Designing a nanobody against an MTH865 family protein

How does a binder grip a surface that is both acidic and aromatic? Carboxylates are comfortable in water and need compensation for leaving it, while the rings beside them offer nonpolar surface to cover. That is the problem posed by our site on an MTH865 family protein from Halorubellus, where a loop runs between helices.

The target sequence: MPEDATKWSSVERDREAAERAVRQRLAVVLADVAFPVEDQLAVAAAVDAPHSQRVTVGDRRFTAMELAVRLEPYQDFPYESLDALVDDVVAGLREEELL

The starting nanobody: QVQLVESGGGSVQAGGSLRLSCAASGRTSSIKLMAWFRQAPGKERENVAVIRLKTGTAYYAESVKGRFTISRDNAKNTVYLQMNSLKPEDTAVYYCAALPRLTKYPERPEKYGYWGQGTQVTVSS

In silico complex, binder last:
């Protein structure tokens, strides 16, 4: 029983570390977005090189554009802050089982 | 975090109407979806209606389309279910649910993290 609890804790720590890394990377990628942001087009206009700039999620890599397309169903514009936008990105990544 | 309180349940004859209310309190600004579910004795909990709070966009189970209307009053942090043309088959405990994110599967009860305690609706013939 203690061994199973230890393995569960290790998996959750890895997931939390991956989420922390994604949040840190998105803060860089989305640094120039002005808030409140009204729609995905406004986000895309502020992101440098959205077809080539990379975001690593766990052991997978995506372009900013690939994430925007994949996660569109989870976005709820307008957003008042970066944290609100990134919270929904993380929630979408979890539902897609990428985190 | 978020607490949900349903009201407006009761008994009504077939063909009648009822209006359910669900008042949210706590961290209500985080809520993105609210939904009504119902559970009849011996059956699984099923979705009745969902509303996206920011836009008012609504989804309905096929069995209630045209008879039930979900609506919101964001100023009061309250969602309503107007139930018209009620049938004995609508007899159930009705539950309000809330979700602080969007989902591709808003009809699935396991997606929702916050639930009210339910209100009984009884439709007699």
């Amino acid at each position: 029983m203690p061994e199973d609890a230890t393995k569960w804790s290790s998996v959750e720590r890895d997931r939390e570390a991956a989420e922390r890394a994604v949040r840190q990377r998105l803060a860089v990628v989305l640094a120039d977005v002005a808030f409140p942001v009204e729609d995905q087009l406004a986000v895309a206009a502020a992101v440098d090189a959205p077809h080539s700039q990379r975001v690593t999620v766990g052991d997978r890599r995506f372009t900013a554009m690939e994430l925007a397309v994949r996660l569109e169903p989870y976005q709820d514009f307008p957003y008042e802050s970066l944290d609100a936008l990134v919270d929904d990105v993380v929630a979408g990544l979890r539902e897609e089982e990428l985190l | 975090q978020v607490q949900l309180v349903e009201s407006g349940g009761g008994s009504v004859q077939a063909g009648g109407s009822l209006r359910l209310s669900c008042a949210a309190s706590g961290r209500t600004s985080s809520i993105k979806l609210m939904a009504w579910f119902r559970q009849a004795p011996g059956k699984e909990r099923e979705n009745v209606a969902v509303i996206r709070l920011k836009t008012g966009t609504a989804y309905y189970a096929e069995s209630v389309k045209g008879r039930f209307t979900i609506s919101r009053d964001n100023a009061k942090n309250t969602v309503y279910l107007q139930m018209n043309s009620l049938k004995p088959e609508d007899t159930a405990v009705y539950y309000c649910a809330a979700l602080p994110r969007l989902t591709k599967y808003p009809e699935r009860p396991e997606k929702y993290g916050y639930w009210g305690q339910g209100t009984q609706v009884t439709v007699s013939s």

Every structure and outcome here is a computed prediction, untested at the bench. Numbering runs sequentially along each chain, not by an antibody scheme. Edits are always in the binder, and each variant is built on and compared with the current lead, at first the starting nanobody.

Variant 1. We begin in CDR3 with T103A, at a threonine that hydrogen bonds to target E95. Predicted affinity falls. Alanine only grazes target P73 and Y74, and the backbone of binder K104 loses its own bond to E95, although binder R101 gains a salt bridge there. A methyl group may be too small to support this stretch of the loop.

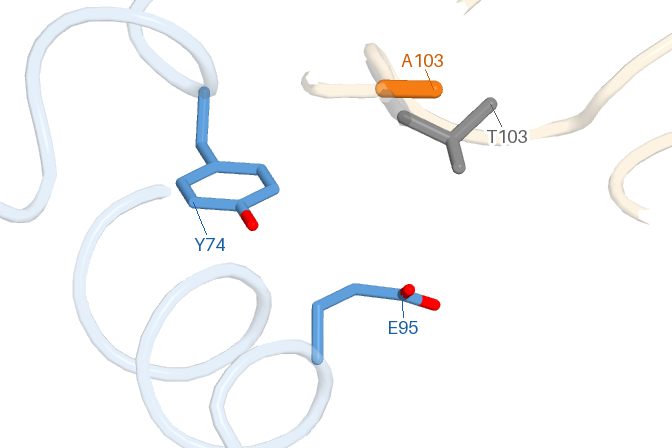
T103A near target Y74 and E95, with the old side chain gray, the new one orange and target residues blue. Each close-up shows one of several predicted models, with close polar atoms joined by dashes; a bond that most other predictions lack is treated as absent in the text.

Variant 2. Now T103V comes with K111R, both in CDR3, where the threonine hydrogen bonds to target E95 and the lysine forms a salt bridge with it. Predicted binding is essentially unchanged, and the current lead stays. Valine rests against E95 and arginine keeps the bridge. Preserving shape at 103 and charge at 111 seems sufficient, even without the hydroxyl.

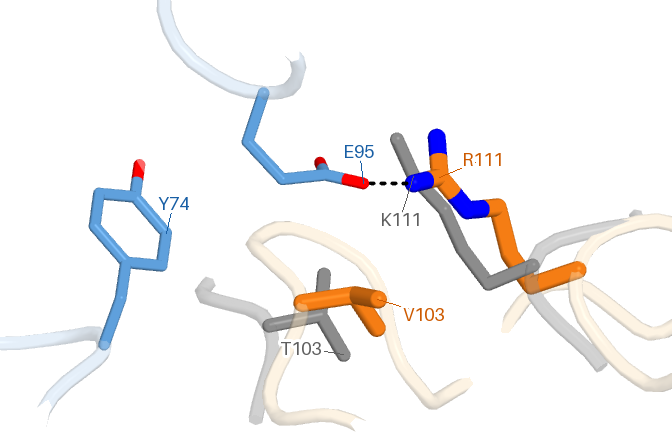
T103V and K111R beside target Y74 and E95.

Variant 3. K54P takes us to CDR2. This lysine lies against target D76, F77 and P78, forms a salt bridge with D76, and hydrogen bonds to the backbone of D76 and P78. Computed binding goes down sharply, and no reliable pose emerges. Proline has neither the reach nor the charged amine for those interactions, and it may also distort the loop.

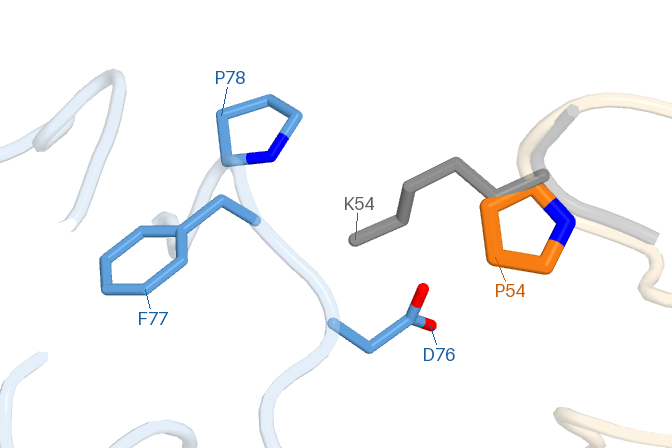
K54P laid onto the earlier design's pose, with target D76, F77 and P78.

Variant 4. Consider R52Y with Y105F. R52, in CDR2, forms a salt bridge with target D76, while Y105, in CDR3, just brushes target E95. Predicted affinity falls steeply. The binder cannot be placed with confidence. Losing a positive charge beside D76 is a plausible cause, but we cannot separate the two edits.

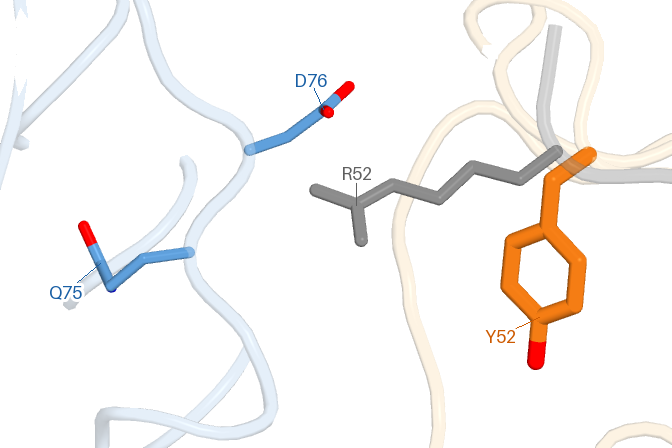
R52Y beside target Q75 and D76.

Variant 5. K104Y replaces a CDR3 lysine that lies on target P73 and Y74, pairs with target E96, and bonds through its backbone to target E95. Predicted binding is greatly reduced, with no dependable pose. A slender, flexible chain can cover these rings and still present a charge, and a rigid aromatic probably fits that space poorly.

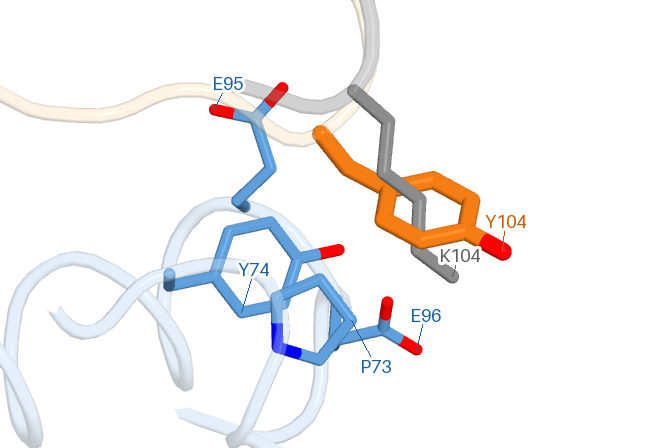
K104Y among target P73, Y74, E95 and E96.

Variant 6. Next are P100L and K111S in CDR3. The proline has no persistent target contact, and the lysine pairs with target E95. Computed binding goes down. Neither new residue holds a contact, and binder T103 and K104 lose their hydrogen bonds to E95, though binder R101 moves in to pair with it. The missing charge, a loop loosened without its proline, or both could be responsible.

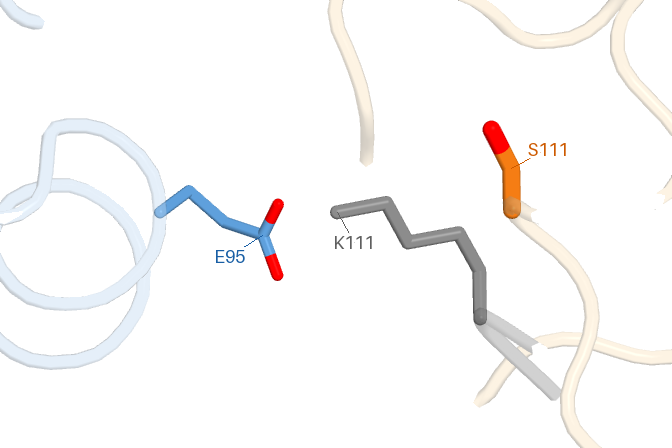
K111S and target E95.

Variant 7. Here K32H accompanies L102Y. K32, in CDR1, forms salt bridges with target D76 and D88, and L102, in CDR3, rests on target Y74 and D76. The result is a large fall in predicted affinity and no trustworthy pose. Histidine is shorter than lysine and mostly neutral, while tyrosine is bulkier than leucine, so either could upset the fit around D76.

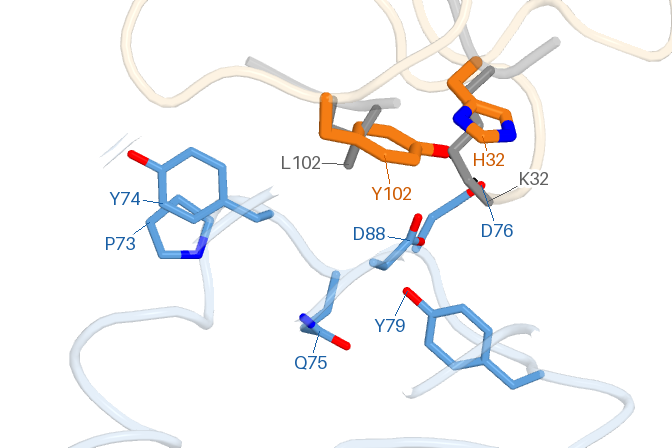
L102Y and K32H around target Y74, D76 and D88.

Variant 8. L102M alone changes that same leucine, which sits on target Y74 and D76. Predicted affinity rises, and this becomes the current lead. Methionine touches the same residues, while binder K32 stops packing against D76 and the backbone bond from binder K104 to target E95 disappears. The contacts do not explain the gain; perhaps an unbranched, flexible chain settles more comfortably against the tyrosine.

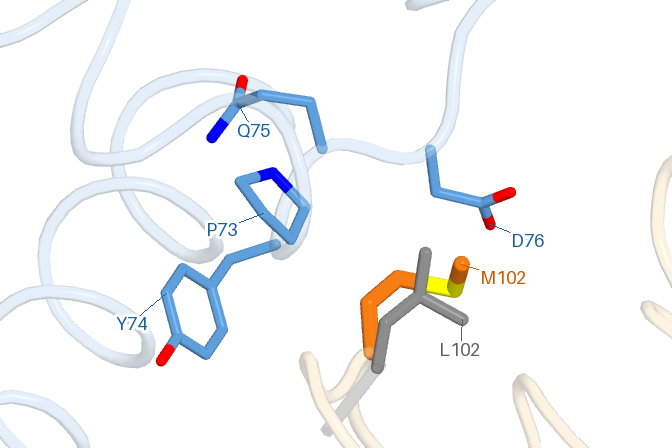
L102M with target P73, Y74, Q75 and D76.

Variant 9. We now combine R52I and K111L. In the current lead, R52 only skims target Q75 and D76, and K111 still pairs with target E95. Predicted binding is strongly reduced. Isoleucine makes no lasting contact and leucine merely leans on E95, where binder R101 gains a salt bridge; binder K54 also slips off target P78. Removing two positive charges facing an acidic surface is the likely cost, though their shares are unknown.

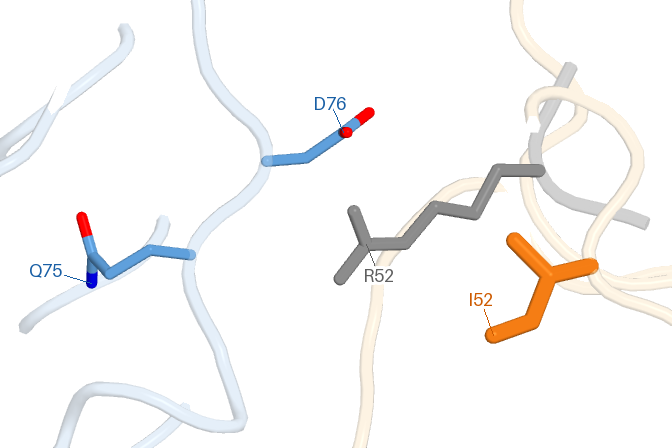
R52I near target Q75 and D76.

Variant 10. K54E and T55I alter neighbors in CDR2. K54 engages the carboxylate of target D76 and the backbone of D76 and P78, whereas T55 lightly touches target F77. Computed binding drops a long way, leaving no credible pose. Glutamate would put a negative charge beside D76 and cannot donate hydrogen bonds to backbone carbonyls. That makes it the likelier culprit, although T55I is not tested alone.

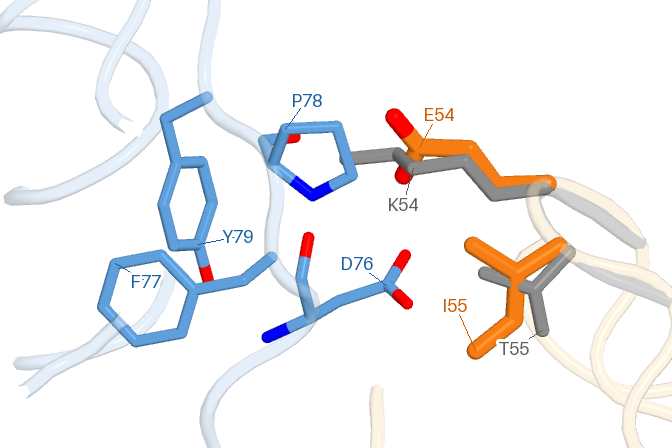
K54E and T55I laid onto the earlier design's pose, with target D76, F77, P78 and Y79.

Variant 11. K104Y is now paired with K111H. K104 covers target P73 and Y74 and pairs with target E96, and K111 pairs with target E95. Predicted affinity falls heavily. The binder shifts, neither new residue keeps a steady contact, and binder K32 and K54 both lose their salt bridges to target D76. Binder R27 also ends up near the like charge of target R94. Disturbing CDR3 apparently unsettles the whole interface.

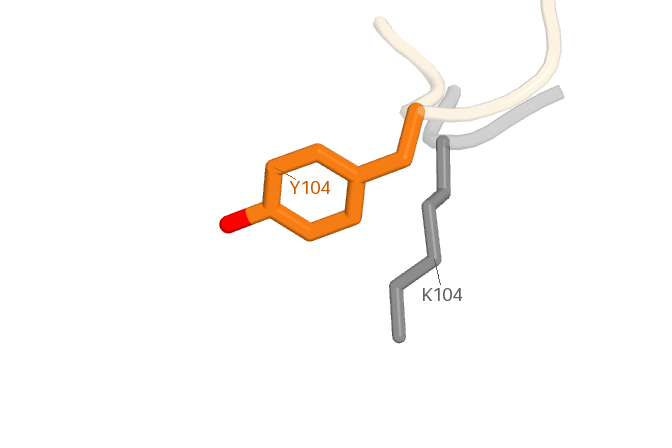
K104Y with the old binder laid onto the new pose, where no target residue is close enough to be drawn.

Variant 12. Take K32R together with K54Y. K32 bridges target D76 and D88, and K54 grips target D76 and the backbone at P78. Predicted binding is reduced. Arginine keeps both salt bridges, but tyrosine makes only glancing contact with D76. The loss therefore probably comes from position 54, where a ring does not reproduce the bonds of the lysine's amine.

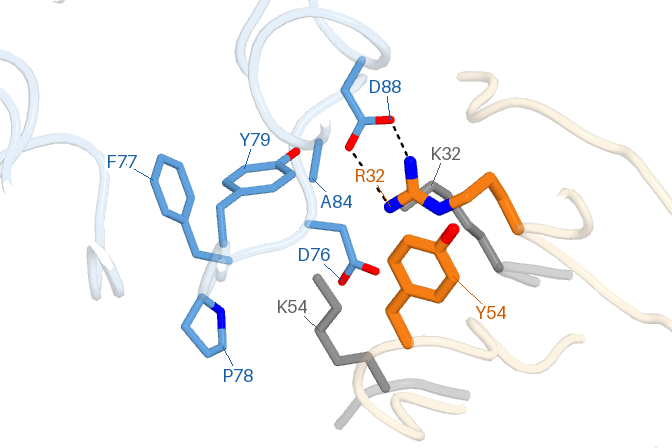
K54Y and K32R with target D76, F77, P78 and D88.

Variant 13. This time K32R comes with T103I, replacing the lysine between target D76 and D88 and the threonine bonded to target E95. Computed binding goes up, and both edits join L102M in the current lead. Arginine holds both aspartates, and isoleucine lightly contacts target P73, Y74 and E95. Binder R101 gains a salt bridge to E95, while binder K104 loses its bridge to target E96. The broad guanidinium may span the aspartates better, or the extra nonpolar bulk may help, but neither edit is isolated.

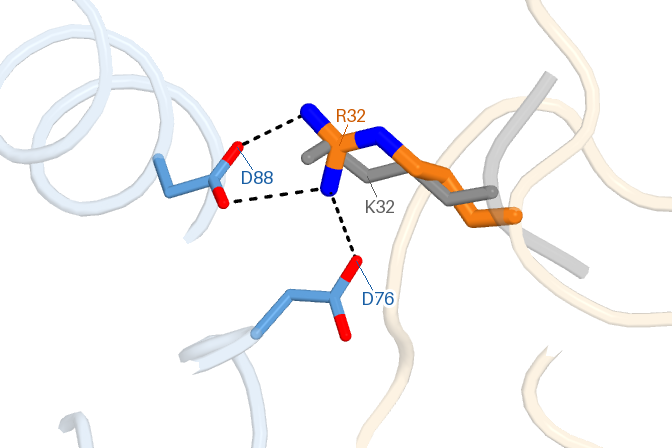
K32R with target D76 and D88.

Variant 14. M102H and K104V change the CDR3 residues around target Y74, with M102 also touching target D76 and K104 touching target P73. We see a steep fall in predicted affinity, and the pose is no longer reliable. Two long, flexible chains give way to a polar ring and a short branch, which plausibly cover this patch less well.

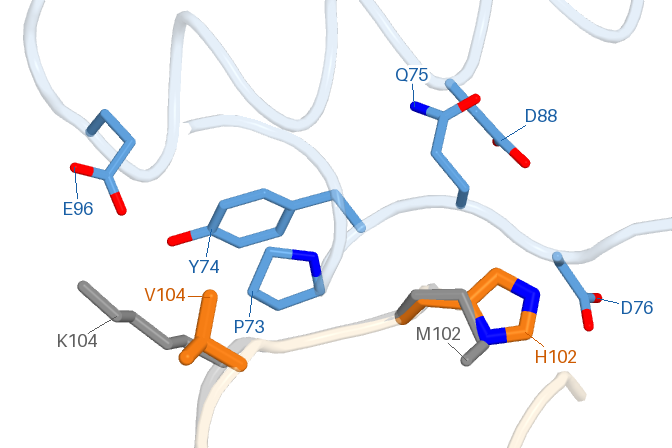
M102H and K104V laid onto the earlier design's pose, with target P73, Y74, D76 and E96.

Variant 15. M102Q changes only the methionine lying on target Y74 and D76. Predicted binding is greatly reduced. Yet glutamine touches the same residues and even adds a hydrogen bond to D76. Since the two side chains are similar in length, polarity is the likely issue: one new bond may not repay the cost of taking an amide out of water.

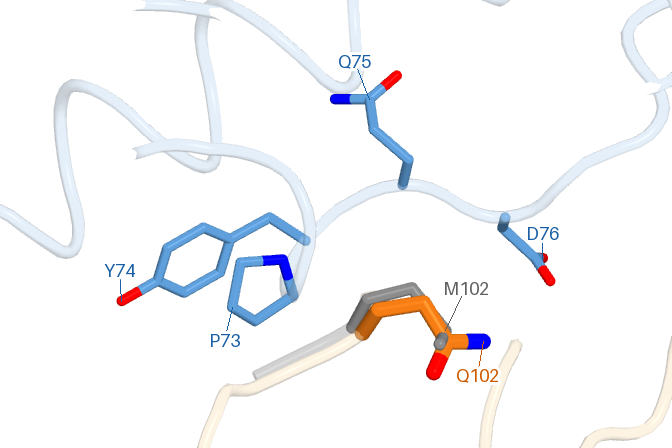
M102Q with target P73, Y74, Q75 and D76.

Variant 16. Now we have T55I with K104V. T55 brushes target F77 and P78, and K104 lies on target P73 and Y74. Computed binding goes down. Both replacements keep the same partners, so the contacts offer no clear explanation. Lysine's length, or its charge near the target's glutamates, may matter even without a salt bridge, but T55I could also contribute.

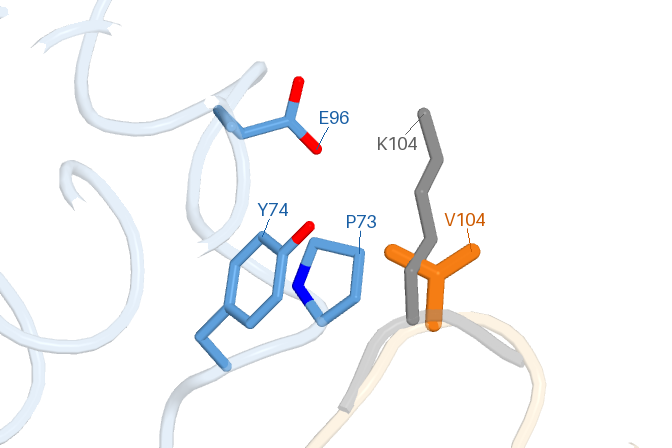
K104V near target P73, Y74 and E96.

Variant 17. T55R is combined with I103T. T55 sits at the edge of target F77 and P78, and I103 grazes target P73, Y74 and E95. Predicted affinity holds about level, so neither edit is kept. Arginine lies against F77 and P78 and reaches target E38, bonding to its carboxylate and backbone, while threonine regains the hydrogen bond to E95. However, binder R52 loses the salt bridge to target D76 and the bond to the F77 backbone that it makes in the current lead. Gains and losses may simply cancel.

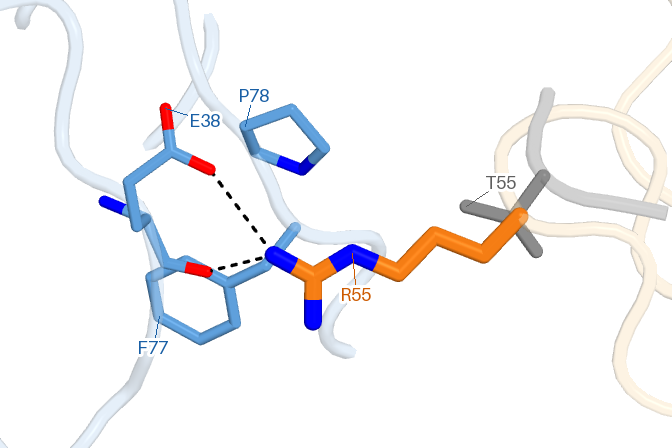
T55R with target E38, F77 and P78.

Variant 18. K54F replaces the lysine that rests on target D76 and hydrogen bonds to the backbone of D76 and P78. Computed binding goes down sharply. Phenylalanine scarcely reaches D76, and binder R52 loses its bond to the backbone of target F77. Despite the rings nearby, this position seems to need a charged hydrogen bond donor.

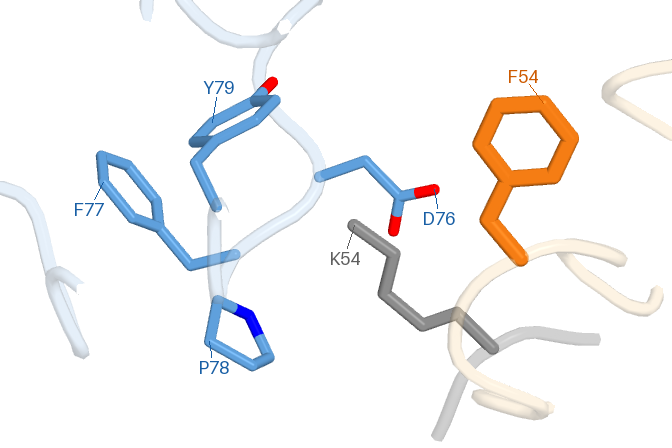
K54F beside target D76, F77, P78 and Y79.

Variant 19. I103V trims a carbon from the isoleucine that skims target P73, Y74 and E95. Predicted binding is about the same, and the current lead stands. Valine makes the same light contacts, suggesting that the extra carbon contributes little.

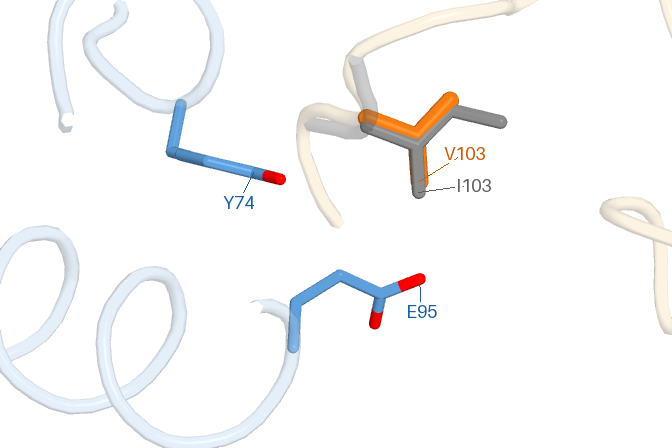
I103V near target Y74 and E95.

The best design overall is variant 13, carrying K32R, L102M and T103I. Its predicted binding is greatly improved over the start, with moderate confidence in the modelled interface.

The final sequence: QVQLVESGGGSVQAGGSLRLSCAASGRTSSIRLMAWFRQAPGKERENVAVIRLKTGTAYYAESVKGRFTISRDNAKNTVYLQMNSLKPEDTAVYYCAALPRMIKYPERPEKYGYWGQGTQVTVSS

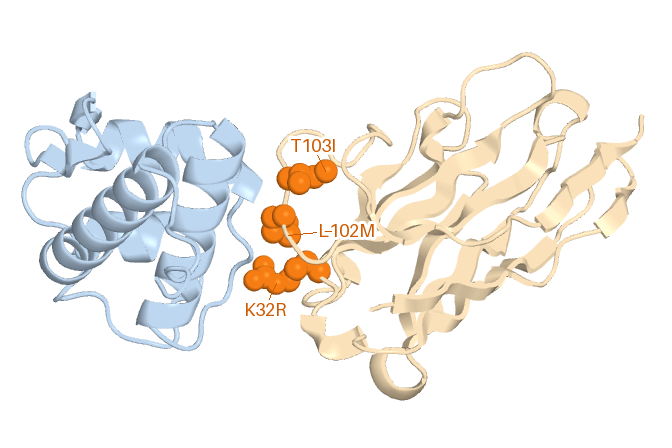
The whole final complex, with the target pale blue, the binder pale orange and the side chains that differ from the start as orange spheres.

So what does this target want? The predictions favor long, positively charged side chains around its acids: binder R32 between target D76 and D88, binder R52 at D76 and the F77 backbone, and binder R101 and K111 at target E95, with arginine apparently acceptable at 111. Above all they favor lysine at binder position 54, bonded to the backbone of target D76 and P78, where every replacement tried lowers predicted affinity.

Over target P73 and Y74, they favor flexible chains, with nonpolar methionine at binder position 102 and lysine at 104. Position 103 seems to accept threonine, valine or isoleucine, all branched near the backbone, more readily than alanine. The predictions argue against stripping away positive charge, placing rings at 54 or 104, and making 102 polar, even when doing so adds a hydrogen bond.